Shaping a nanobody to an acidic face of a DUF3221 domain protein

The surface this nanobody covers is a stretch of beta strands and adjoining loops, rich in aspartate and glutamate, with a few hydrophobic and basic side chains among them. It belongs to a DUF3221 domain-containing protein from Eubacteriales. Every structure and binding verdict here comes from prediction, and none has been measured.

The target sequence is: MKRWLSILAVFGCIVALSGCKNENEKRQAYFNAKVLEINKEYVDVRCIEAFNSGISVDEEFSVTKDVVSAEGVPELNVDDNIRVVFNGDVMESDPLQIGTVYAIYLLDENGEVIPNN

The starting nanobody is: EVQLVESGGGLVQPGGSLRLSCAASGFTFSERAMSWVRQAPGKGLEWVSYISASGIVINYADSVKGRFTISRDNSKNTLYLQMNSLRAEDTASYYCARGPAGIGGARVWGQGTLVTVSS

Computed backbone of the complex, before any changes:
Amino acid sequence: MKRWLSILAVFGCIVALSGCKNENEKRQAYFNAKVLEINKEYVDVRCIEAFNSGISVDEEFSVTKDVVSAEGVPELNVDDNIRVVFNGDVMESDPLQIGTVYAIYLLDENGEVIPNN
Amino acid sequence: EVQLVESGGGLVQPGGSLRLSCAASGFTFSERAMSWVRQAPGKGLEWVSYISASGIVINYADSVKGRFTISRDNSKNTLYLQMNSLRAEDTASYYCARGPAGIGGARVWGQGTLVTVSS
Repeated sequence: MKRWLSILAVFGCIVALSGCKNENEKRQAYFNAKVLEINKEYVDVRCIEAFNSGISVDEEFSVTKDVVSAEGVPELNVDDNIRVVFNGDVMESDPLQIGTVYAIYLLDENGEVIPNN
Repeated sequence: EVQLVESGGGLVQPGGSLRLSCAASGFTFSERAMSWVRQAPGKGLEWVSYISASGIVINYADSVKGRFTISRDNSKNTLYLQMNSLRAEDTASYYCARGPAGIGGARVWGQGTLVTVSS
């Protein structure tokens, strides 16, 4: 596998600019993860609950902190449990990559989402 | 201090085999996924293989599937790469890396071990 980024949104980039938006209005998926390391632009996480997201428990990812939500990303600490909300795309590139990240939420001790506002 | 030290590289003929080892220290090895990446002379980095912390999730680059086997021994803090049916294009410096090696750059890398496949 090459060391370059997966082709982000290459599917239908030219042809489906309008069509992809309409076809994918409900394309929202999530997984729950534990924070392993916090970096300037990314956070490394390990999946703890997959929820039929195309991601396996025990997989590690680098997740961008540059999320779509205007509220940004909450303050994160190592060992926090979080929910990563994304467009559902999982690319079998190396390392495994996920598509557009909409939001990251902290989870409370009951596994419920803590709002970012 | 986090350290990854690769070993086991060398000169081998096409069709031969080598086993690389990566000794890890300075972190809880059993809690982290590991990867092998390689860099051929004058080329960019190429991901080779990934293994999750528990060893349940394993992935390979298409170029090495069926020939290379990644494994780990969490009791010895050691990552392995068994390389069989080696080809000239496998010539590279091989690096172990903690976690996914990709977007956001390398986190922790070893110094590498050179594998040369030449007749």

Numbering runs sequentially along each chain, without an antibody scheme. At the start, the binder's CDR1 lies near target Leu36, Glu37, Arg46 and Glu60, CDR2 follows Asp58 to Glu60, and CDR3 reaches Glu37, Tyr42, Asp44 and Glu60 to Ser62. All replacements are in the binder, and each mutant is built on and compared with the running best.

The first mutant is Ala33Ser/Ser54Tyr/Gly104Lys. In CDR1, Ala33 rests against target Glu60 with a backbone hydrogen bond. Ser54 in CDR2 hydrogen bonds to target Asp58, and Gly104 in CDR3 only grazes target Tyr42. The calculation strongly favors this mutant, and all three replacements are carried forward. Ser33 adds a hydrogen bond to Glu60, as suits a small hydroxyl beside a carboxylate. Tyr54 keeps the backbone bond to Asp58 and trades the side-chain bond for packing, while Lys104 finds no stable partner. The pose also shifts, bringing binder Ile56 against Asp58, so no single replacement can take the credit.

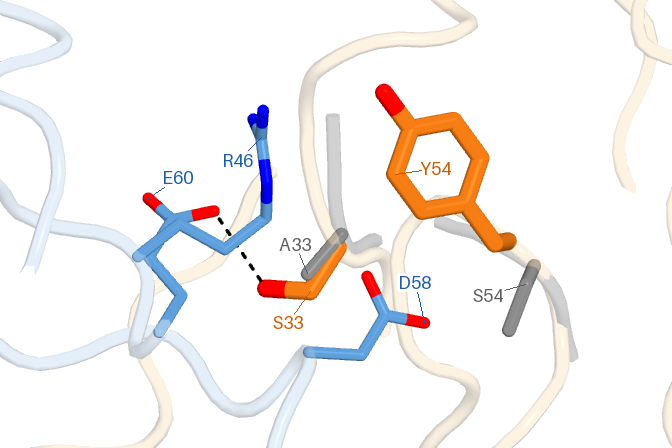
Ser54Tyr and Ala33Ser near target Arg46, Asp58 and Glu60, with old side chains in gray, new ones in orange and target residues in blue. Throughout, dashed lines are the polar contacts of just the one model drawn; a bond that most other predictions lack is treated as absent in the text.

Next is Arg32Tyr/Pro100Phe. Arg32 in CDR1 lies against target Leu36 and forms salt bridges with Glu37, Asp44 and Glu60. Pro100 in CDR3 nestles against target Asp44, Glu60, Phe61 and Ser62. Binding is predicted to be severely impaired, and the model cannot place the nanobody reliably. Lost charge pairing and a bulky ring in the proline's place could each contribute.

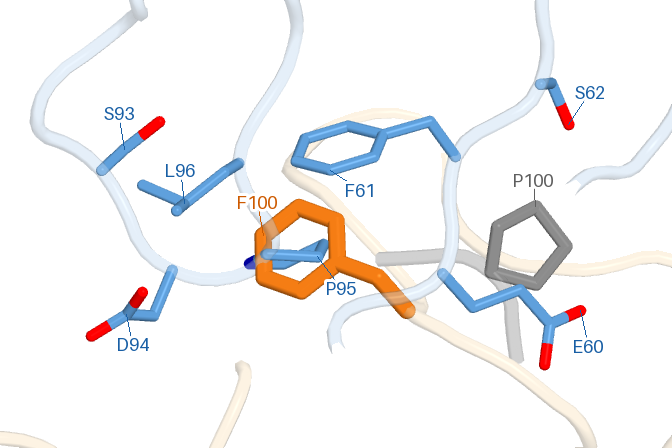
Pro100Phe laid onto the earlier pose, with target Glu60 to Ser62 and Ser93 to Leu96.

Arg32His changes only the arginine that bridges those target carboxylates. The modelled interface deteriorates sharply. The nanobody docks differently, with His32 against target Lys40 and Glu41. Histidine is shorter and mostly uncharged, so it probably cannot hold the acidic cluster.

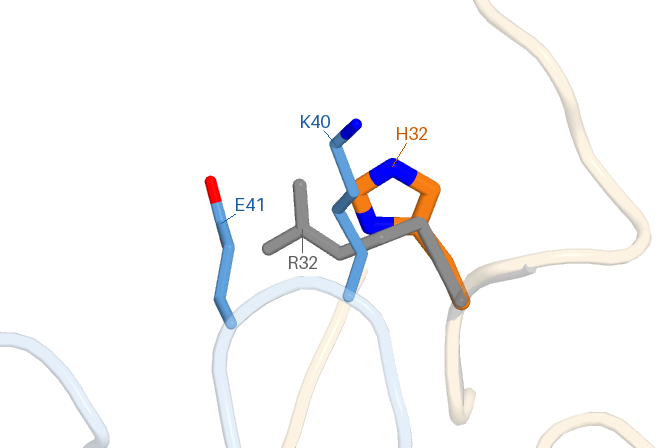
Arg32His beside target Lys40 and Glu41, with the old binder laid onto the new pose.

Ser52Asp alters a CDR2 serine that sits against target Asp58 and hydrogen bonds to it. This is expected to hurt badly, and no dependable complex emerges. A carboxylate facing another carboxylate would bring repulsion where the hydroxyl offered a hydrogen.

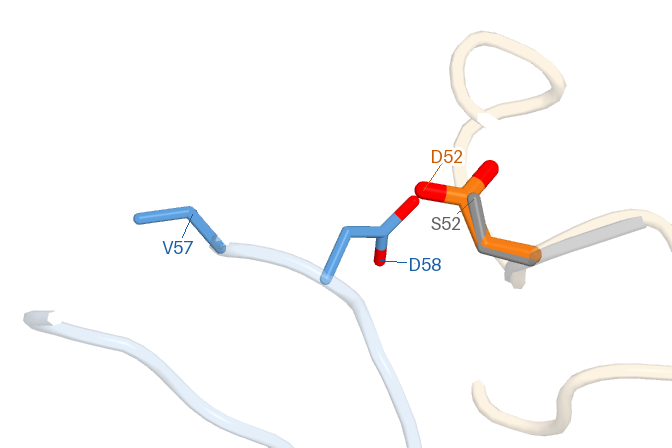
Ser52Asp laid onto the earlier pose, next to target Val57 and Asp58.

Ser52Arg/Ile56Pro replaces that serine along with Ile56, which also leans on target Asp58. The pair is heavily disfavored by the calculation. Arg52 forms a salt bridge with target Glu59, but Pro56 makes no lasting contact, and binder Tyr50 and Tyr54 lose their hydrogen bonds to Glu60 and Asp58. The long arginine, the proline's backbone constraint or both may dislodge CDR2.

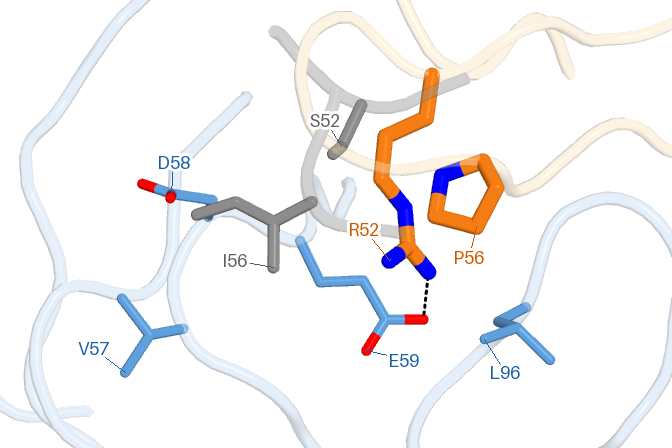
Ser52Arg and Ile56Pro with target Val57, Asp58, Glu59 and Leu96.

In Arg32Tyr/Asn59Gly/Ile103Gly, the arginine at the acidic cluster changes together with two binder residues that have no consistent target contact. Predicted binding falls steeply, leaving the pose uncertain. Losing the arginine's salt bridges may be enough, although the glycines could also loosen the binder.

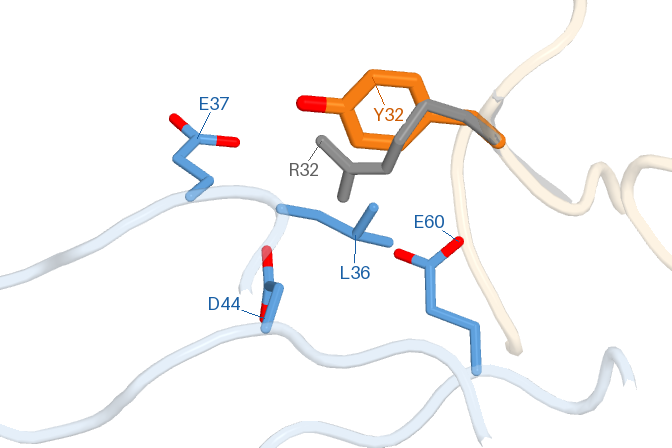
Arg32Tyr laid onto the earlier pose among target Leu36, Glu37, Asp44 and Glu60.

Arg32Glu/Tyr54Asn/Ala101Glu involves the same arginine, the tyrosine on target Asp58, and a CDR3 alanine that brushes target Pro95. The calculation strongly disfavors it and settles on no trustworthy pose. Reversing the charge at 32 and adding another acid probably repels this surface, and the effect of Asn54 cannot be separated out.

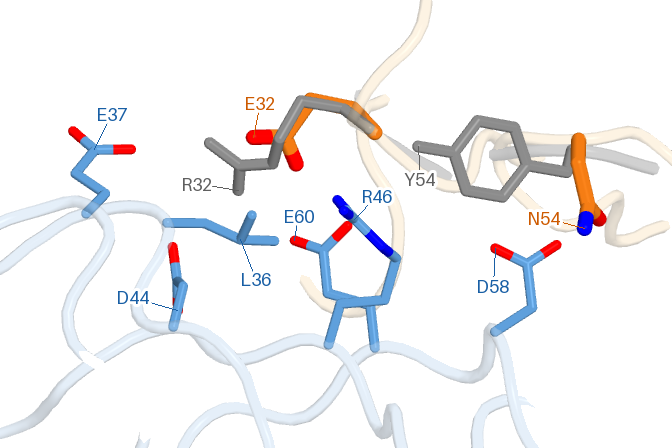
Arg32Glu and Tyr54Asn laid onto the earlier pose, with target Glu37, Asp44, Arg46, Asp58 and Glu60.

Then comes Glu31Gln/Ser33Leu/Ala53Leu. Binder Glu31 makes a backbone hydrogen bond to target Arg46, Ser33 bonds to Glu60, and Ala53 lightly meets Arg46 and Asp58. The combination is expected to hurt a great deal, and the docking becomes unreliable. Leucines may be too large and greasy for these close polar positions, though the glutamine could share the blame.

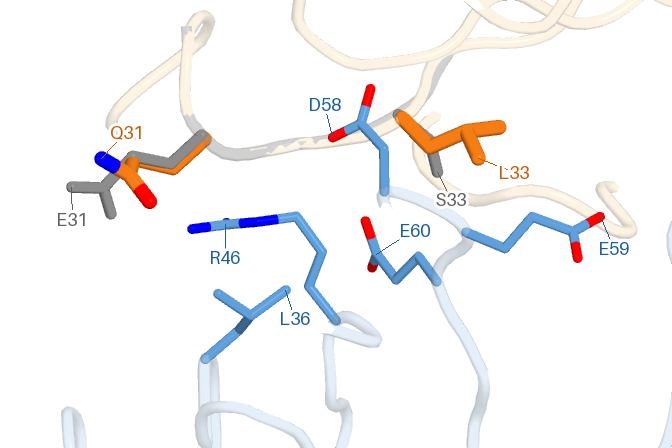
Ser33Leu and Glu31Gln laid onto the earlier pose, near target Leu36, Arg46 and Asp58 to Glu60.

Ala101Phe enlarges the alanine that just reaches target Pro95. Predicted binding is essentially unchanged, so the replacement is not kept. Phe101 makes a backbone hydrogen bond to target Asp94, while binder Ile103 meets Asp44 and Lys104 engages Tyr42. The position seems to have room for bulk, but the contacts do not explain why these additions bring no gain.

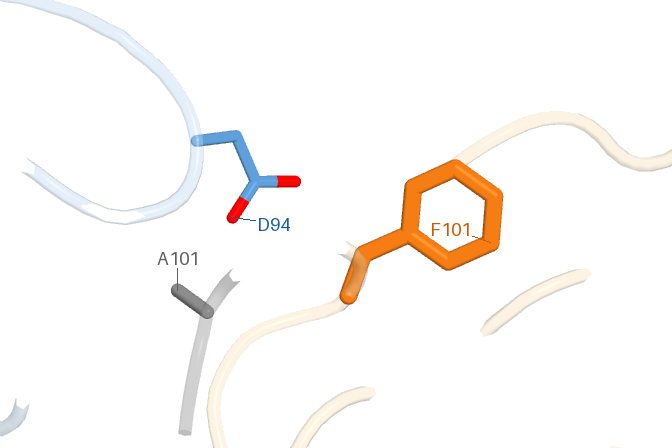
Ala101Phe beside target Asp94, with the old binder laid onto the new pose.

Glu31Gln/Pro100Tyr changes the residue whose backbone bonds to target Arg46 and the proline seated by Glu60 and Phe61. The modelled interface becomes much poorer. Gln31 only skims target Leu36 and Arg46, and Tyr100 lies against Leu96, away from the proline's partners. The ring probably does not fit the proline's seat, but neither replacement is isolated.

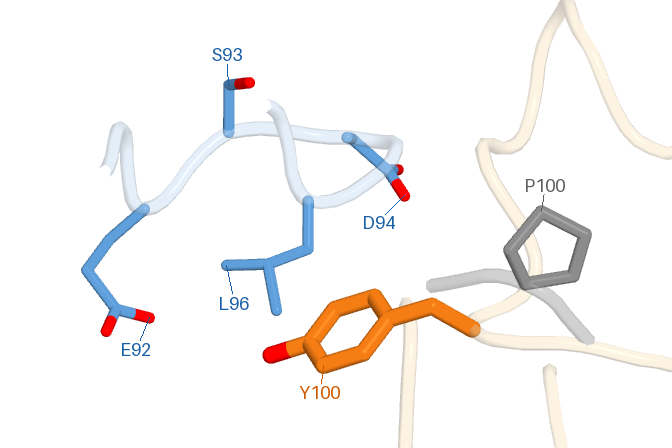
Pro100Tyr with target Glu92, Ser93, Asp94 and Leu96, the old binder laid onto the new pose.

Tyr54Asp/Ala101Phe/Lys104Gly alters the tyrosine on target Asp58, the alanine near Pro95 and a lysine with no fixed partner. It is predicted to impair binding greatly, and no convincing pose is found. Since Phe101 is neutral alone, suspicion falls on placing an acid beside Asp58 and removing a positive charge.

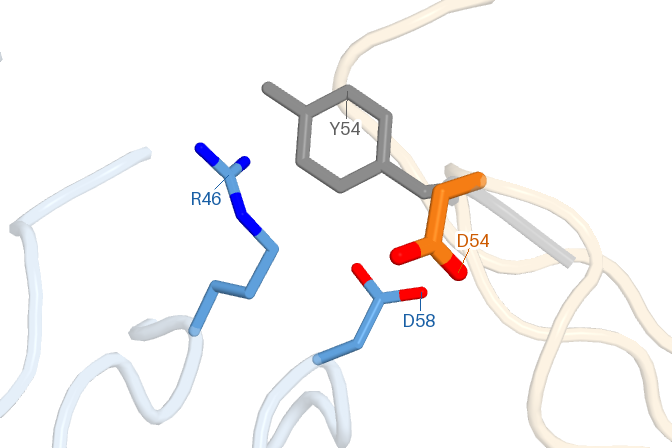
Tyr54Asp laid onto the earlier pose, beside target Arg46 and Asp58.

In Val57Tyr/Gly105Met, the binder's CDR2 valine starts against target Glu59, while its CDR3 glycine has no regular contact. The calculation comes down firmly against this mutant. Tyr57 spreads over target Ser56, Glu59 and Leu96, and Met105 remains unengaged. The wider contact does not account for the loss, which might instead reflect CDR3 needing glycine's flexibility.

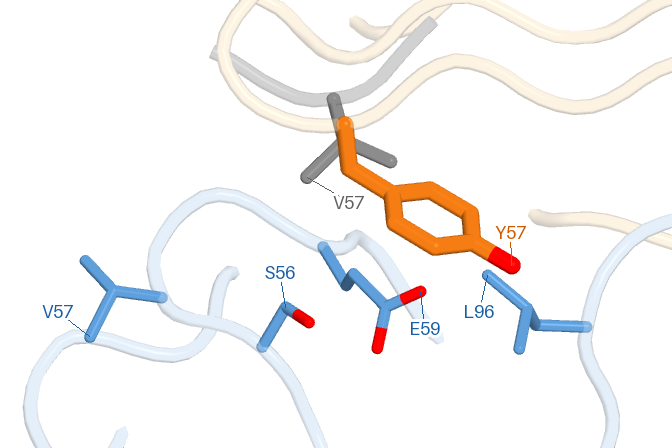
Val57Tyr with target Ser56, Val57, Glu59 and Leu96.

Arg32Phe/Ser52Gly replaces both the arginine at the acidic cluster and the serine on target Asp58. A large loss of binding is predicted, with no well-defined placement. Neither new residue has a side chain able to hydrogen bond to a carboxylate, so CDR1 and CDR2 probably both lose their hold.

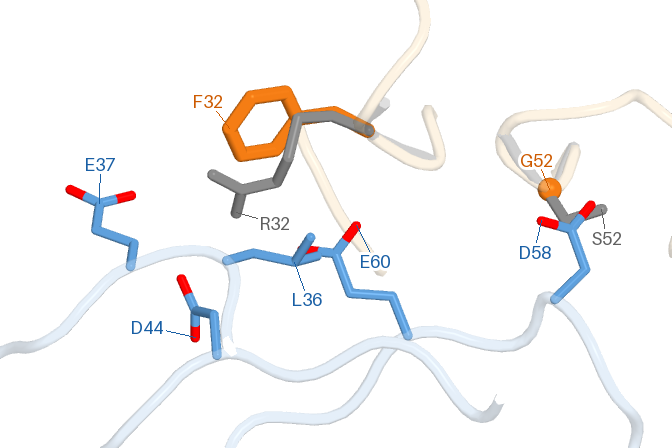
Arg32Phe and Ser52Gly laid onto the earlier pose, with target Leu36, Glu37, Asp44, Asp58 and Glu60.

Ser52Lys puts a positive charge in place of the hydroxyl bonded to target Asp58. The modelled interface deteriorates greatly. Like arginine, Lys52 pairs with target Glu59, while binder Tyr50 loses its bond to Glu60 and Tyr54 and Ile56 lose their contacts with Asp58. This happens without Pro56, suggesting that a long side chain at 52 is enough to unseat the loop, even with a complementary charge.

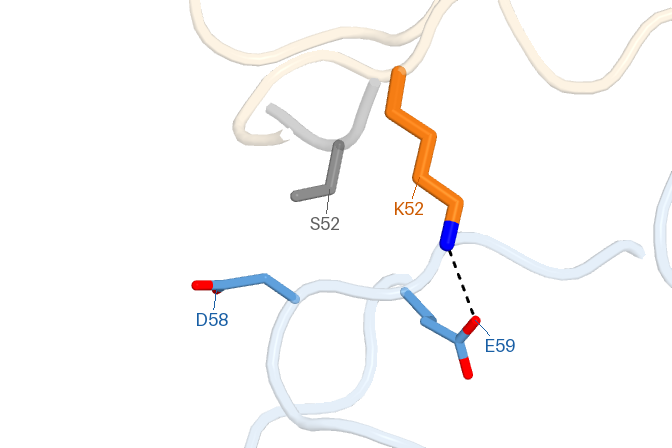
Ser52Lys next to target Asp58 and Glu59.

Arg32Tyr now appears alone, replacing the partner of target Leu36, Glu37, Asp44 and Glu60. It is strongly disfavored by the calculation. As with histidine, the nanobody adopts another pose, with the ring against target Lys40 and Glu41. This replacement could therefore explain both earlier mutants that contain it, probably because a neutral ring cannot replace the salt bridges.

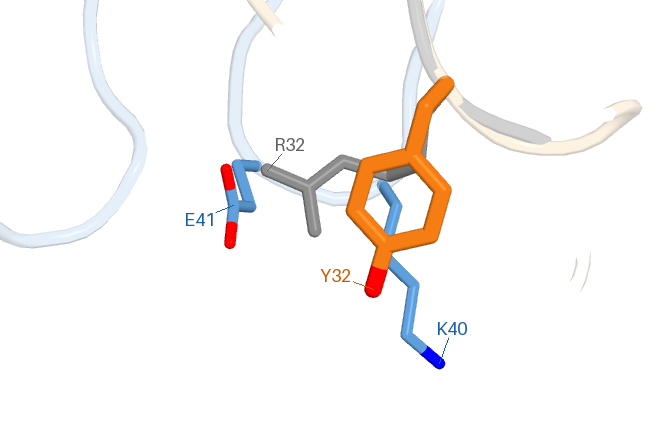
Arg32Tyr beside target Lys40 and Glu41, with the old binder laid onto the new pose.

Gly55Gln adds a side chain to a CDR2 position that hardly reaches target Asp58. It is predicted to improve binding and joins the running best. Gln55 makes a backbone hydrogen bond to Asp58. Because the bond comes from the main chain, the benefit may lie in settling the turn around that carboxylate.

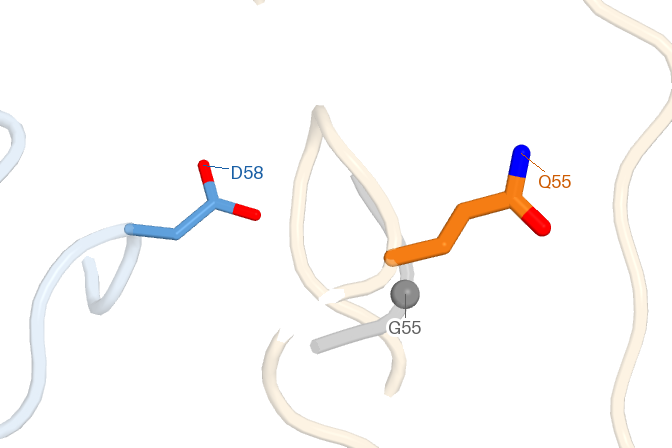
Gly55Gln beside target Asp58.

Tyr54Asn/Ala101Arg follows. Tyr54 now lies against target Arg46 and Asp58, with a backbone bond to the latter, and Ala101 has no persistent contact. The modelled interface improves, and both replacements are carried forward. Asn54 adds a side-chain hydrogen bond to Asp58, and Arg101 forms a salt bridge with target Glu92. Binder Glu31 gains a salt bridge with target Lys34 and Tyr50 meets Glu59, although Ser33 loses its side-chain bond to Glu60 and Ile56 a backbone bond to Asp58. Both new side chains suit acidic partners, so either may be responsible. The result also suggests that the glutamates were the trouble in the earlier Asn54 mutant.

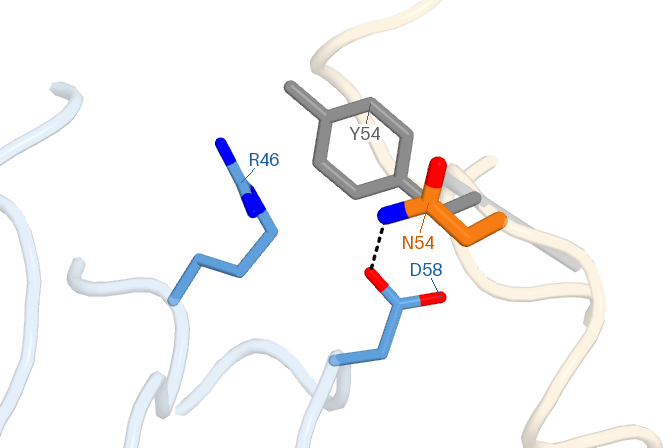
Tyr54Asn with target Arg46 and Asp58.

Ala53Ile/Pro100Leu/Arg107Lys touches two loops. Ala53 now has a backbone bond to target Asp58, and Pro100 sits on Asp44, Glu60 and Phe61. Arg107 in CDR3 lies against target Tyr42, pairs with Asp44 and hydrogen bonds to Ser62. The mutant is expected to hurt severely, and its pose is unresolved. Crowding at 53 or 100 is plausible, as is lysine's inability to reproduce arginine's spread of bonds.

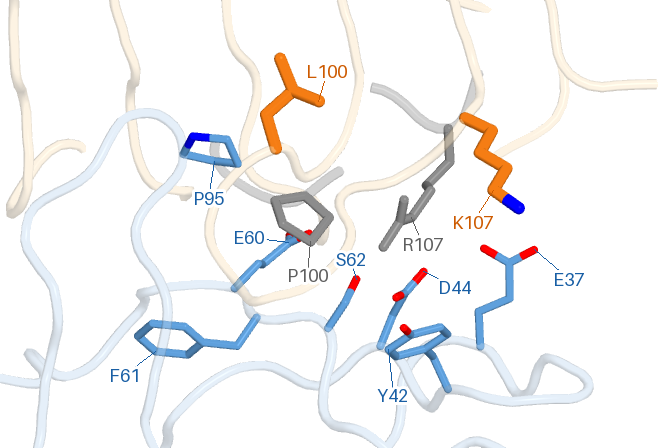
Pro100Leu and Arg107Lys with target Tyr42, Asp44, Glu60, Phe61 and Ser62.

In Arg32Lys/Gly99Arg, the arginine starts against target Leu36 and paired with Glu37 and Glu60, while the CDR3 glycine is at the edge of Glu60. Predicted binding is far weaker, and the model finds no credible docking. Extra positive charge is evidently not sufficient. Lysine may lack the broad guanidinium geometry needed at 32, or Arg99 may crowd the interface.

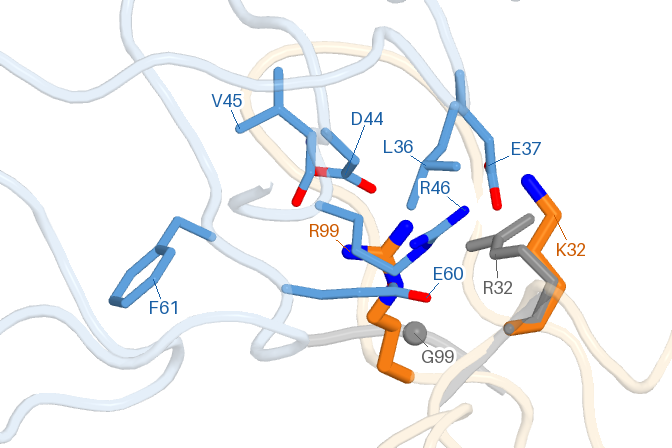
Arg32Lys and Gly99Arg laid onto the earlier pose, among target Leu36, Glu37, Asp44, Arg46 and Glu60.

The best design overall carries Ala33Ser/Ser54Asn/Gly55Gln/Ala101Arg/Gly104Lys. The calculation favors it by a wide margin over the start and models its interface with confidence.

Its sequence is: EVQLVESGGGLVQPGGSLRLSCAASGFTFSERSMSWVRQAPGKGLEWVSYISANQIVINYADSVKGRFTISRDNSKNTLYLQMNSLRAEDTASYYCARGPRGIKGARVWGQGTLVTVSS

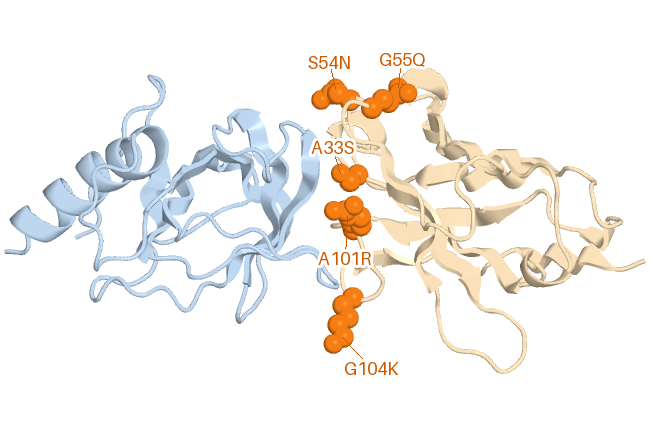
The whole final complex, with the target in pale blue, the binder in pale orange and side chains that differ from the start as orange spheres.

The predictions favor a binder that meets this target's carboxylates with well-placed arginines and small hydrogen bond donors. The clearest preferences are Arg32, against target Leu36 and paired with Glu37 and Glu60, and Ser52 on target Asp58. Around that aspartate, CDR2 does well with backbone bonds from Ala53, Asn54 and Gln55, helped by the Asn54 side chain. Binder Ser33 and Tyr50 hold target Glu60, and the compact Pro100 fits beside Glu60 and Phe61, although its replacements appear only in combinations.

Farther out, the favored design pairs binder Arg98 with target Glu37, Arg107 with Asp44, Arg101 with Glu92 and Glu31 with Lys34, while the backbone at 103 and 104 bonds to target Asp94. The predictions argue against rings at 32 and against acidic or long side chains at 52. Less directly, they discourage new acids facing this surface and bulk at 33, 53 and 100. An added salt bridge appears worthwhile only if the existing hydrogen bonds around Asp58 and Glu60 largely survive.